Designing a minibinder against an actinomycete thioesterase

The target is a thioesterase from Actinomycetes, or possibly one domain of it. The site combines a β-strand whose backbone is available for pairing with the helical surface beside it.

Target sequence: MTSLPLFRETVRPEWIDYNGHLSEAFYVLVFGHATDAMMDAAGMDASYRADSGCSLYTVESHIRHLRDVPEGAHLGVRTRIIGAGGKKAHFTHEMYVLDAADAAPDGDDTVVATSELLALHVDRKAGRAVPFPEGVRNLLAPLVEPAPAWAGRSIARVV

Starting minibinder, 65 residues: NKNRIVESRLLSAAPEKDGASALFEAEFRSGRKKRATVRVDEDGRPLNPPGFEFFYALFRALLKI

A model of the two together, with the target as the first chain:
């Protein structure tokens, strides 16, 4: 089993609200950047999307904002693919404030936000979900790992 | 701050002829909930007036083209 590398990003001054904290929209932007990194690792980069006309299309999502993030924070996002079917990817993000730009997360009490997503692989021209091609499937399979304990609060509600 | 968003969910999304739309629900620290429909054009550019930045960030996270 191979884990996705931690996505790292330092909060920019433009992302800070009047109270000196990261604005809610920019938590989501950083999660989007982490999803891009996951898709790159699985062979679904910009060229793939342009050439194939396929991408991931989210059908369920649940985001939690747990703690404020101060100006200048060094963020880490741990992405876990917790399920991959023929046409589906189920994945999570955990966001941390790191002690330094190159540090590792040091515990659950540093989790400042989470995201859980269920996405379909969609052929945009055909307007329907299609199987992951073999190349993508072969890159996804070794990246699948056990779900974190907090995942499934949303899944438990959706049967 | 009671006006900060603490949770959000995608309720529905649809492709459209010239773009896409999505309905989100946000829950505030106060416990209050609000729904917002956001729309983007073919290039993913916002079609709603300013003030929807949070929901557009959610929309961009959903659509990877």
């Amino acid at each position: 089993m191979t884990s996705l590398p931690l996505f790292r990003e330092t909060v920019r001054p433009e992302w800070i609200d009047y109270n000196g904290h990261l604005s809610e929209a920019f938590y989501v932007l950083v999660f989007g950047h982490a999803t891009d990194a996951m898709m790159d690792a699985a062979g679904m980069d910009a060229s793939y999307r342009a050439d194939s006309g396929c991408s991931l299309y989210t059908v369920e999502s649940h985001i939690r904002h747990l703690r404020d993030v101060p100006e200048g924070a060094h963020l880490g996002v741990r992405t876990r693919i917790i399920g991959a079917g023929g046409k589906k990817a189920h994945f999570t993000h955990e966001m941390y404030v790191l002690d330094a730009a190159d540090a590792a997360p040091d515990g659950d009490d540093t989790v400042v936000a989470t995201s859980e997503l269920l996405a379909l692989h969609v052929d945009r021209k055909a307007g329907r979900a299609v199987p992951f091609p073999e190349g993508v499937r072969n890159l996804l399979a070794p990246l699948v790992e056990p779900a974190p304990a907090w995942a499934g609060r949303s899944i438990a509600r959706v049967v | 701050n009671k006006n900060r968003i603490v949770e959000s969910r995608l309720l529905s999304a649809a492709p459209e002829k010239d773009g896409a739309s999505a309905l989100f629900e946000a829950e505030f620290r106060s416990g209050r909930k609000k729904r917002a429909t956001v729309r983007v054009d073919e290039d993913g550019r916002p079609l709603n007036p300013p003030g929807f930045e949070f929901f557009y960030a959610l929309f961009r996270a959903l659509l990877k083209i």

At the start, binder Val6, Ser8 and Leu10 pair backbone to backbone with target His65, Ile63 and Ser61. The binder's helix lies against target Glu24, Ala25 and Val28, and loops near either end add salt bridges.

Every effect on binding described here, like every structure, comes from computation rather than experiment. Each round mutates the reference, meaning the best binder so far, and mutations carry forward only when the variant improves on it.

1. True or false: the N3R variant would outperform the reference in binding the target. Result: False, the two are predicted to be about level. Binder Asn3 sits in a loop and only grazes target Glu24. Arginine could in principle pair with that acid, but it stays just as peripheral.

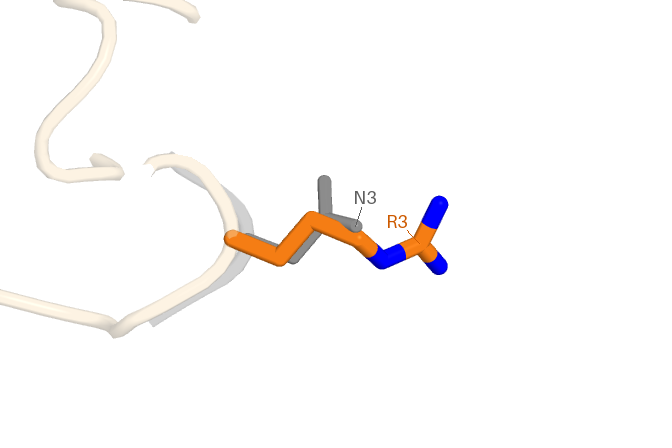
N3R, with no target residue near enough to draw; close-ups show the old side chain in gray, the new in orange and target residues in blue. Each close-up shows one of several predicted models, with close polar atoms joined by dashes; a bond that most other predictions lack is treated as absent in the text.

2. Does K64I compromise recognition of the target? Result: No, predicted recognition is essentially unaffected. In the binder's last loop, Lys64 forms a salt bridge with target Asp36, rests against Thr35 and Met39, and hydrogen-bonds with Gly32 and Ser55. Isoleucine gives these up and merely brushes target Tyr57 and Thr58. The contacts do not explain why this costs so little.

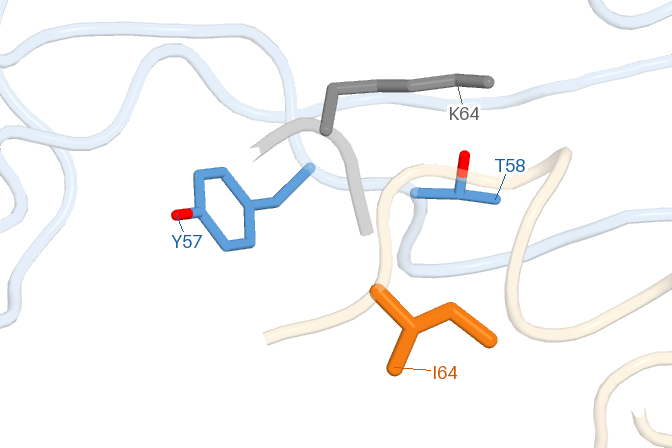
K64I near target Tyr57 and Thr58, with the old binder laid onto the new pose.

3. What is F54Y likely to do to binding? Result: It is predicted to enhance it, and the variant becomes the reference. On the binder's helix, Phe54 lies against target Glu24, Ala25 and Val28. Tyrosine keeps Glu24 and Val28 and exchanges Ala25 for packing and a hydrogen bond with target His65, which binder Ile5 now also touches. The added hydroxyl plausibly gives the histidine a polar partner while the ring continues to pack.

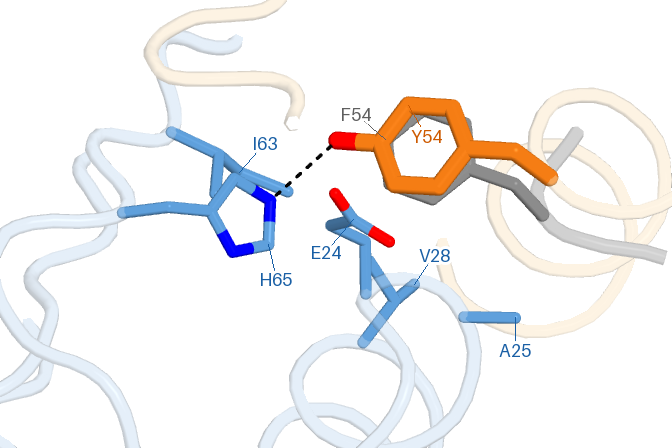
F54Y among target Glu24, Ala25, Val28, Ile63 and His65.

4. True or false: S8N + R9A would bind better than the reference. Result: False, it is predicted to do far worse. In the binder's pairing strand, Ser8 bonds to the backbone of target Ile63 and Arg9 leans on target His62. The variant cannot be placed reliably on the target. Asparagine's poor fit to β-strands or the loss of arginine's reach could be responsible, but this round cannot separate them.

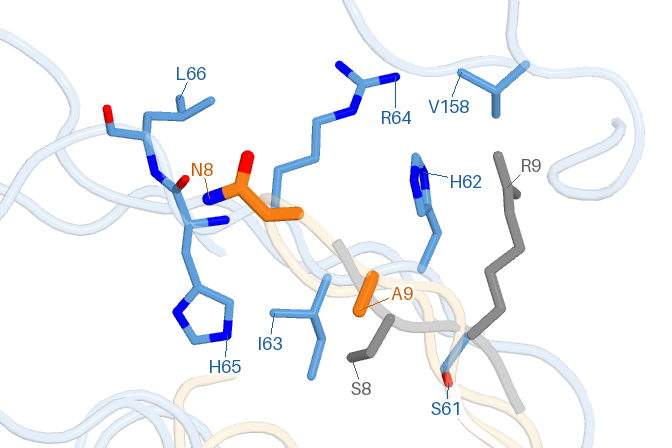
S8N + R9A laid onto the earlier pose, along target Ser61 through Leu66.

5. Does I65F compromise recognition of the target? Result: No, modelled recognition stays about the same. Ile65, the binder's last residue, has no steady partner, and phenylalanine only skims target Arg124. New contacts elsewhere, including those of binder Ala14 and Pro15 with target Tyr57, bring no clear benefit.

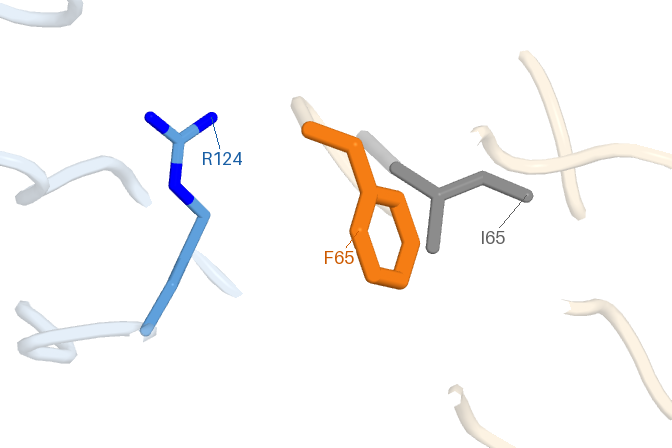
I65F beside target Arg124.

6. What is R9L likely to do to binding? Result: It is expected to diminish it greatly. With leucine replacing the binder arginine that rests on target His62, no dependable bound arrangement emerges. This single strand mutation suggests that a shorter, purely hydrophobic side chain cannot do arginine's job.

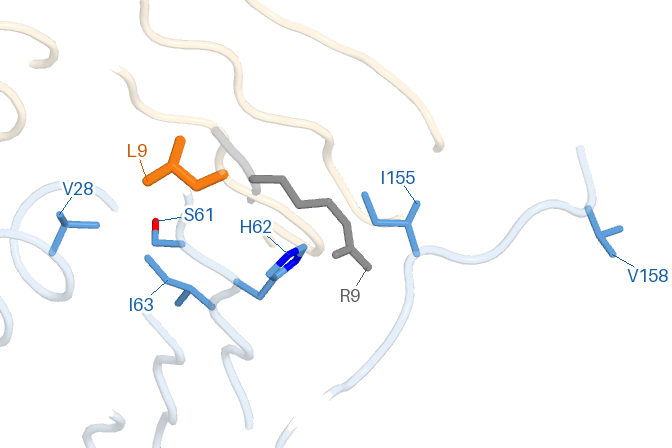
R9L with target Ser61, His62, Ile63, Ile155 and Val158.

7. True or false: R9T would outperform the reference. Result: False, it is predicted to underperform. Threonine makes only glancing contact with target Ser61 and His62, where arginine packs against the histidine. Binder Leu10 also loses a backbone hydrogen bond to target Ser61, and binder Ile5 leaves target His65. Being polar and well suited to strands may let threonine preserve a pose, but it seems too short to replace arginine.

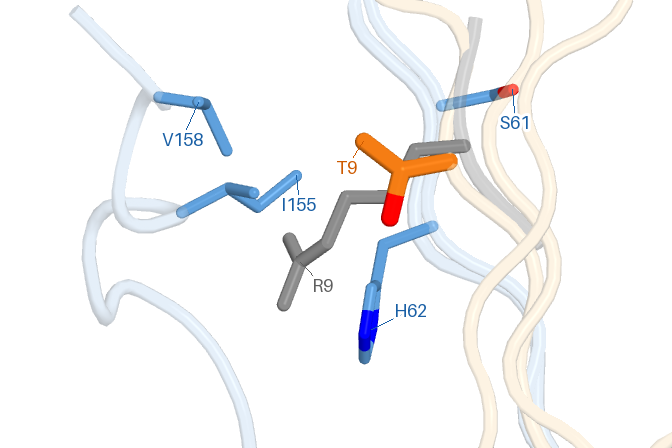
R9T with target Ser61, His62, Ile155 and Val158.

8. Does Y54V + A61L compromise recognition of the target? Result: Yes, predicted recognition is severely compromised. Both mutations lie in the binder's helix. Val54 hardly reaches target Ala25 and loses tyrosine's contacts with Glu24, Val28 and His65, hydrogen bond included. Binder Leu61 touches target Val28 just as alanine does. Losing the ring is the likelier cause, although the bulkier leucine may contribute.

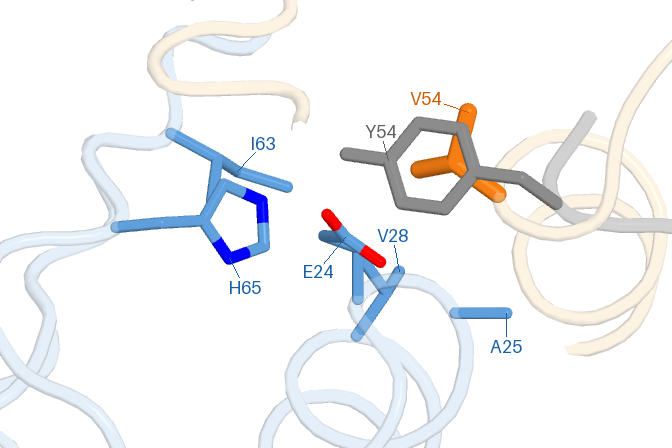
Y54V among target Glu24, Ala25, Val28, Ile63 and His65.

9. What is V6F + L10T likely to do to binding? Result: Next to nothing is predicted to change. Both binder strand positions keep their backbone pairing, Phe6 with target His65 and Thr10 with target Ser61. Threonine trades leucine's packing against target Thr58 and Val59 for contact with Glu60 and a side-chain hydrogen bond to Ser61. The preserved pairing may explain the tie, though opposing effects could also cancel.

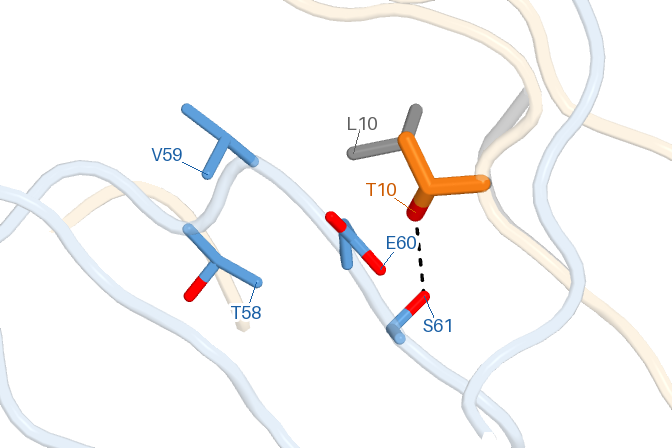
L10T beside target Thr58, Val59, Glu60 and Ser61.

10. True or false: L58D would bind the target better than the reference. Result: False, its computed binding is far poorer. Leu58, on the binder's helix, sits against target Val28. Aspartate loses that contact and only grazes target Leu29, while binder Arg4 loses its interactions with target Asp17, Leu22 and Glu24. A carboxylate is costly to strip of water, so placing one on this nonpolar patch probably unsettles the wider interface.

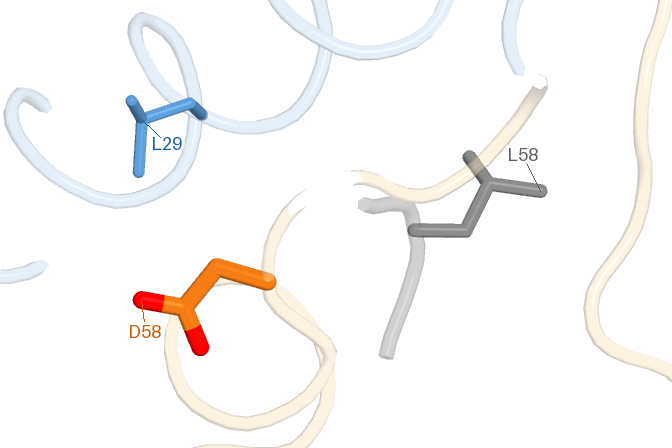
L58D near target Leu29, with the old binder laid onto the new pose.

11. Does L58W compromise recognition of the target? Result: Yes, recognition is predicted to suffer. Tryptophan retains leucine's contact with target Val28 and extends to Ser61 and Ile63. However, binder Ile5 and Tyr54 stop packing against target His65, and binder Leu10 loses a backbone hydrogen bond to target Ser61. The large ring seems to win its own contacts at its neighbours' expense.

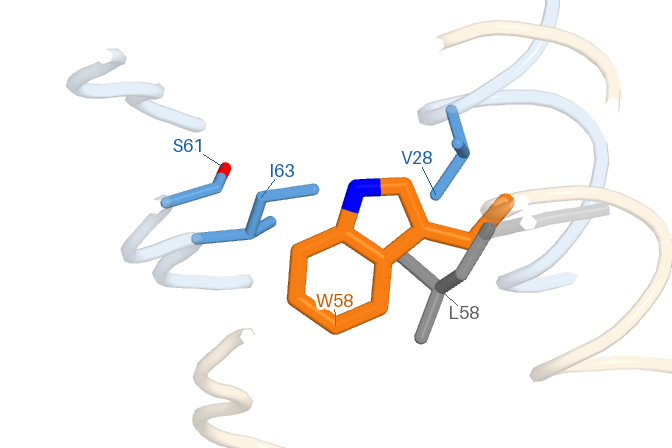
L58W with target Val28, Ser61 and Ile63.

12. What is L10Q + L62F likely to do to binding? Result: It is expected to enhance it, and both mutations enter the reference. In the binder's strand, Gln10 keeps leucine's contacts, adds packing with target Glu60 and Ser61, and hydrogen-bonds to the backbone of target Thr58. In the binder's helix, Leu62 touches target Thr58 and Ser61, whereas Phe62 keeps Thr58 and reaches target Phe31, Ile63 and Leu117. An amide suits exposed backbone and an aromatic ring suits a hydrophobic pocket, so either or both may account for the gain.

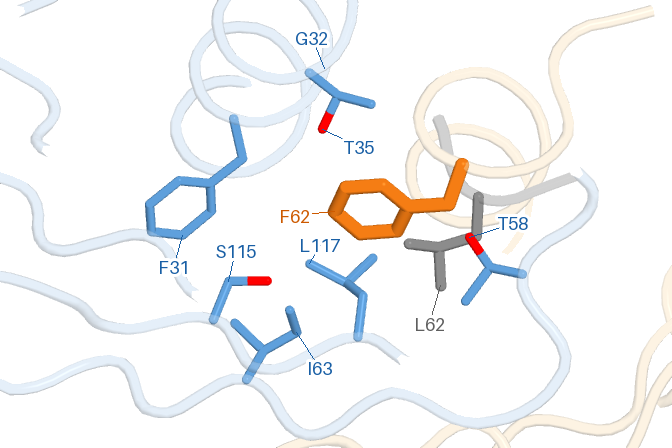
L62F among target Phe31, Gly32, Thr35, Thr58, Ile63, Ser115 and Leu117.

13. True or false: Y54F would outperform the reference. Result: False, it is predicted to bind less well. Without the hydroxyl, binder residue 54 regains target Ala25 but loses its packing and hydrogen bond with target His65. Binder Phe62 also loses a backbone bond to target Thr58. This reversal of round 3 supports the inference that the link to the histidine matters.

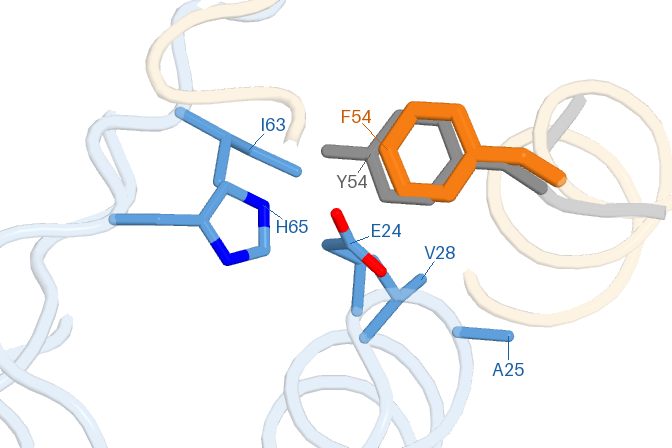
Y54F among target Glu24, Ala25, Val28, Ile63 and His65.

14. Does R9M compromise recognition of the target? Result: Yes, modelled recognition falls sharply. In the current reference, binder Arg9 packs against target His62 and hydrogen-bonds to both His62 and Ser154. The methionine variant has no trustworthy placement. Since methionine is long and flexible too, arginine's charged, hydrogen-bonding tip is probably what is missed.

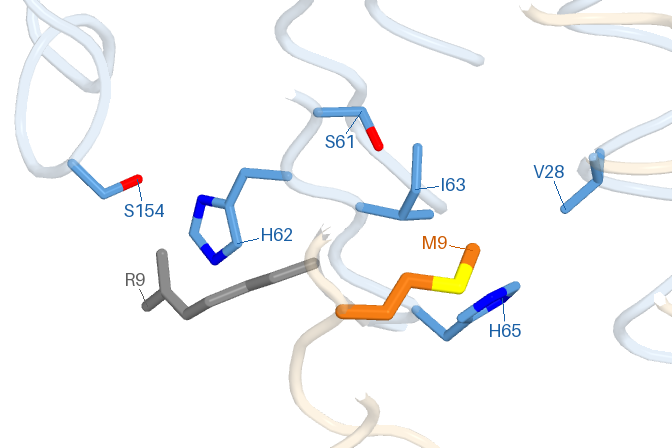
R9M laid onto the earlier pose, near target Ser61, His62, Ile63 and Ser154.

15. What is A57D likely to do to binding? Result: It is predicted to enhance it, and the mutation joins the reference. On the binder's helix, Ala57 touches target Ala25 and Val28, while aspartate keeps only Ala25. Elsewhere, the backbone of binder Glu42 gains a hydrogen bond to target Arg124, and binder Phe62 loses a backbone bond to target Thr58. Aspartate forms no salt bridge with the target, and these contacts do not clearly explain the gain.

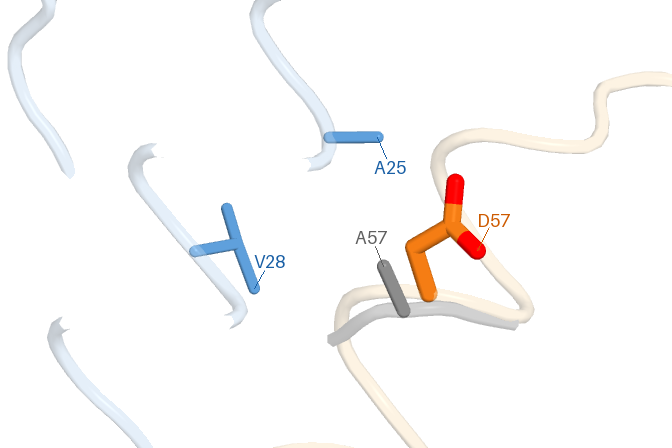
A57D beside target Ala25 and Val28.

16. True or false: S8N + Q10N would bind better than the reference. Result: False, predicted binding is much worse. Binder Ser8 and Gln10 pair with target Ile63 and Ser61, and the glutamine also reaches the backbone of target Thr58. The variant finds no convincing position on the target. Asparagines may weaken the strand, or the shorter amide may fall short of its partner. S8N also features in round 4, but neither round isolates it.

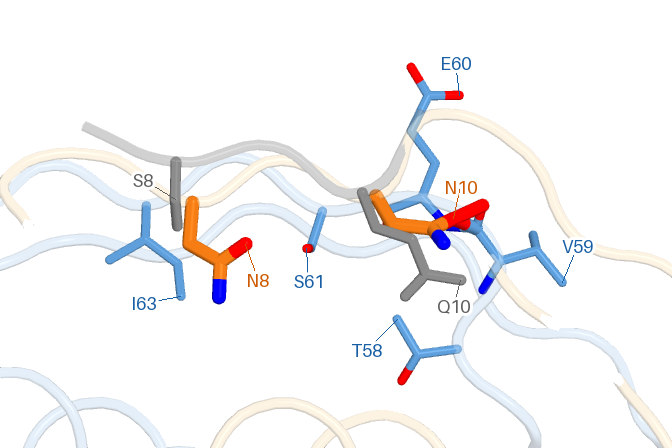
S8N + Q10N along target Thr58, Val59, Glu60, Ser61 and Ile63.

17. Does N1D compromise recognition of the target? Result: No, computed recognition is about unchanged. The binder's first residue has no lasting target contact as asparagine and only brushes target Tyr18 and Asn19 as aspartate. This loop position seems too remote for the added charge to matter.

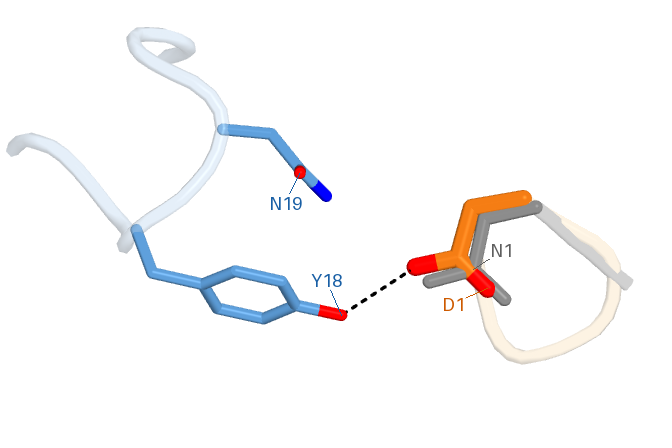
N1D near target Tyr18 and Asn19.

18. What is D57L likely to do to binding? Result: It is expected to diminish it. Aspartate and leucine at this binder helix position both touch target Ala25, so the contacts offer no explanation. Aspartate's advantage over both alanine and leucine may reflect a preference for polarity or negative charge here.

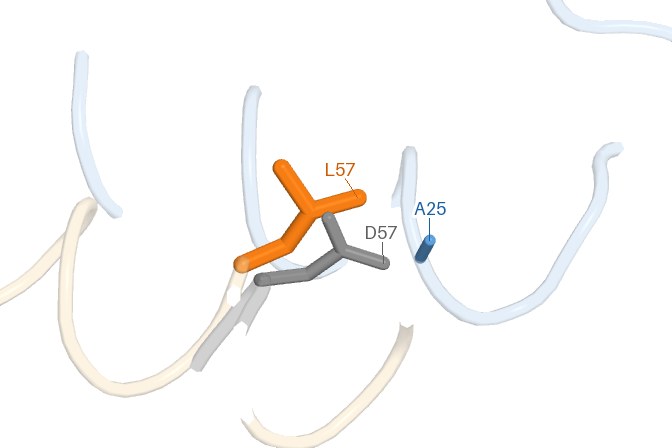
D57L beside target Ala25.

19. True or false: L63I would outperform the reference in binding the target. Result: False, it is predicted to underperform. Either side chain in this binder loop rests on target Tyr57, and the variant even adds a hydrogen bond from the backbone of binder Ile65 to target Arg49. The contacts leave the loss unexplained, though isoleucine's branching next to the backbone may suit the loop less well.

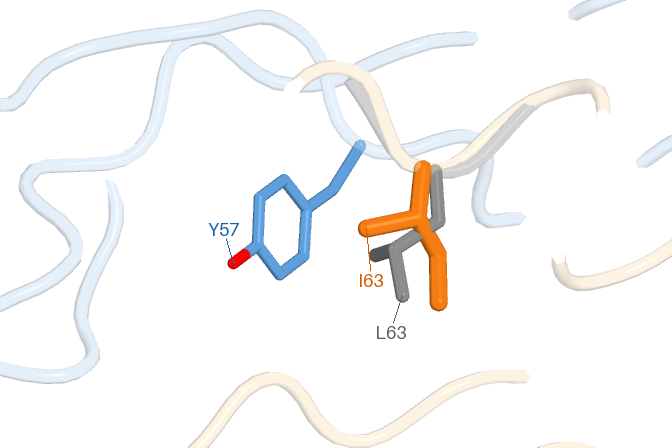
L63I beside target Tyr57.

The best design is the reference established in round 15. It carries L10Q + F54Y + A57D + L62F, has a confidently modelled interface, and is predicted to bind far better than the starting minibinder.

Final sequence: NKNRIVESRQLSAAPEKDGASALFEAEFRSGRKKRATVRVDEDGRPLNPPGFEYFYDLFRAFLKI

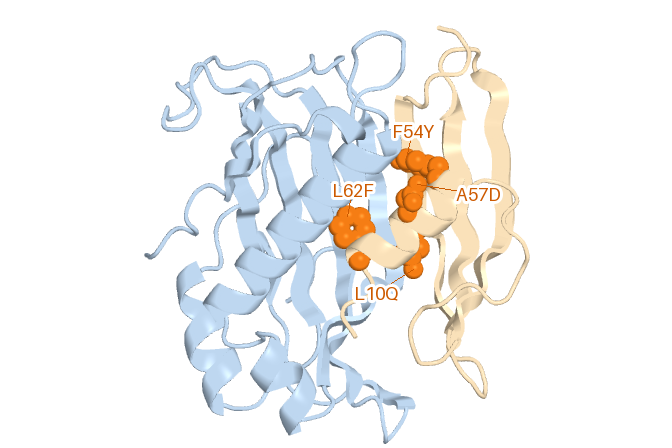
The whole final complex, with the target pale blue, the binder pale orange and the side chains that differ from the start as orange spheres.

For this target, the predictions favor a binder that pairs a strand with target Ser61, Ile63 and His65 through the backbone of binder positions 10, 8 and 6. Within that strand they favor arginine at 9, whose long side chain and polar tip meet target His62 and Ser154. Glutamine at 10 reaches the backbone of target Thr58, although its benefit is seen only together with binder Phe62.

On the binder's helix, the predictions favor tyrosine at 54 to pack and hydrogen-bond at target His65, a medium-sized hydrophobic residue such as leucine at 58 against target Val28, and aspartate at 57. Phenylalanine at 62 occupies the pocket lined by target Phe31, Ile63 and Leu117. Just beyond the helix, leucine is preferred to isoleucine at 63, against target Tyr57. Binder positions 1, 3, 64 and 65 tolerate the substitutions tried, with no clear gain.

The changes to avoid, by these predictions, are replacing binder Arg9 with a hydrophobic or short residue, removing the hydroxyl or ring at 54, placing an acid or an oversized ring at 58, using leucine at 57, and introducing asparagine at 8 alongside other changes to the pairing strand.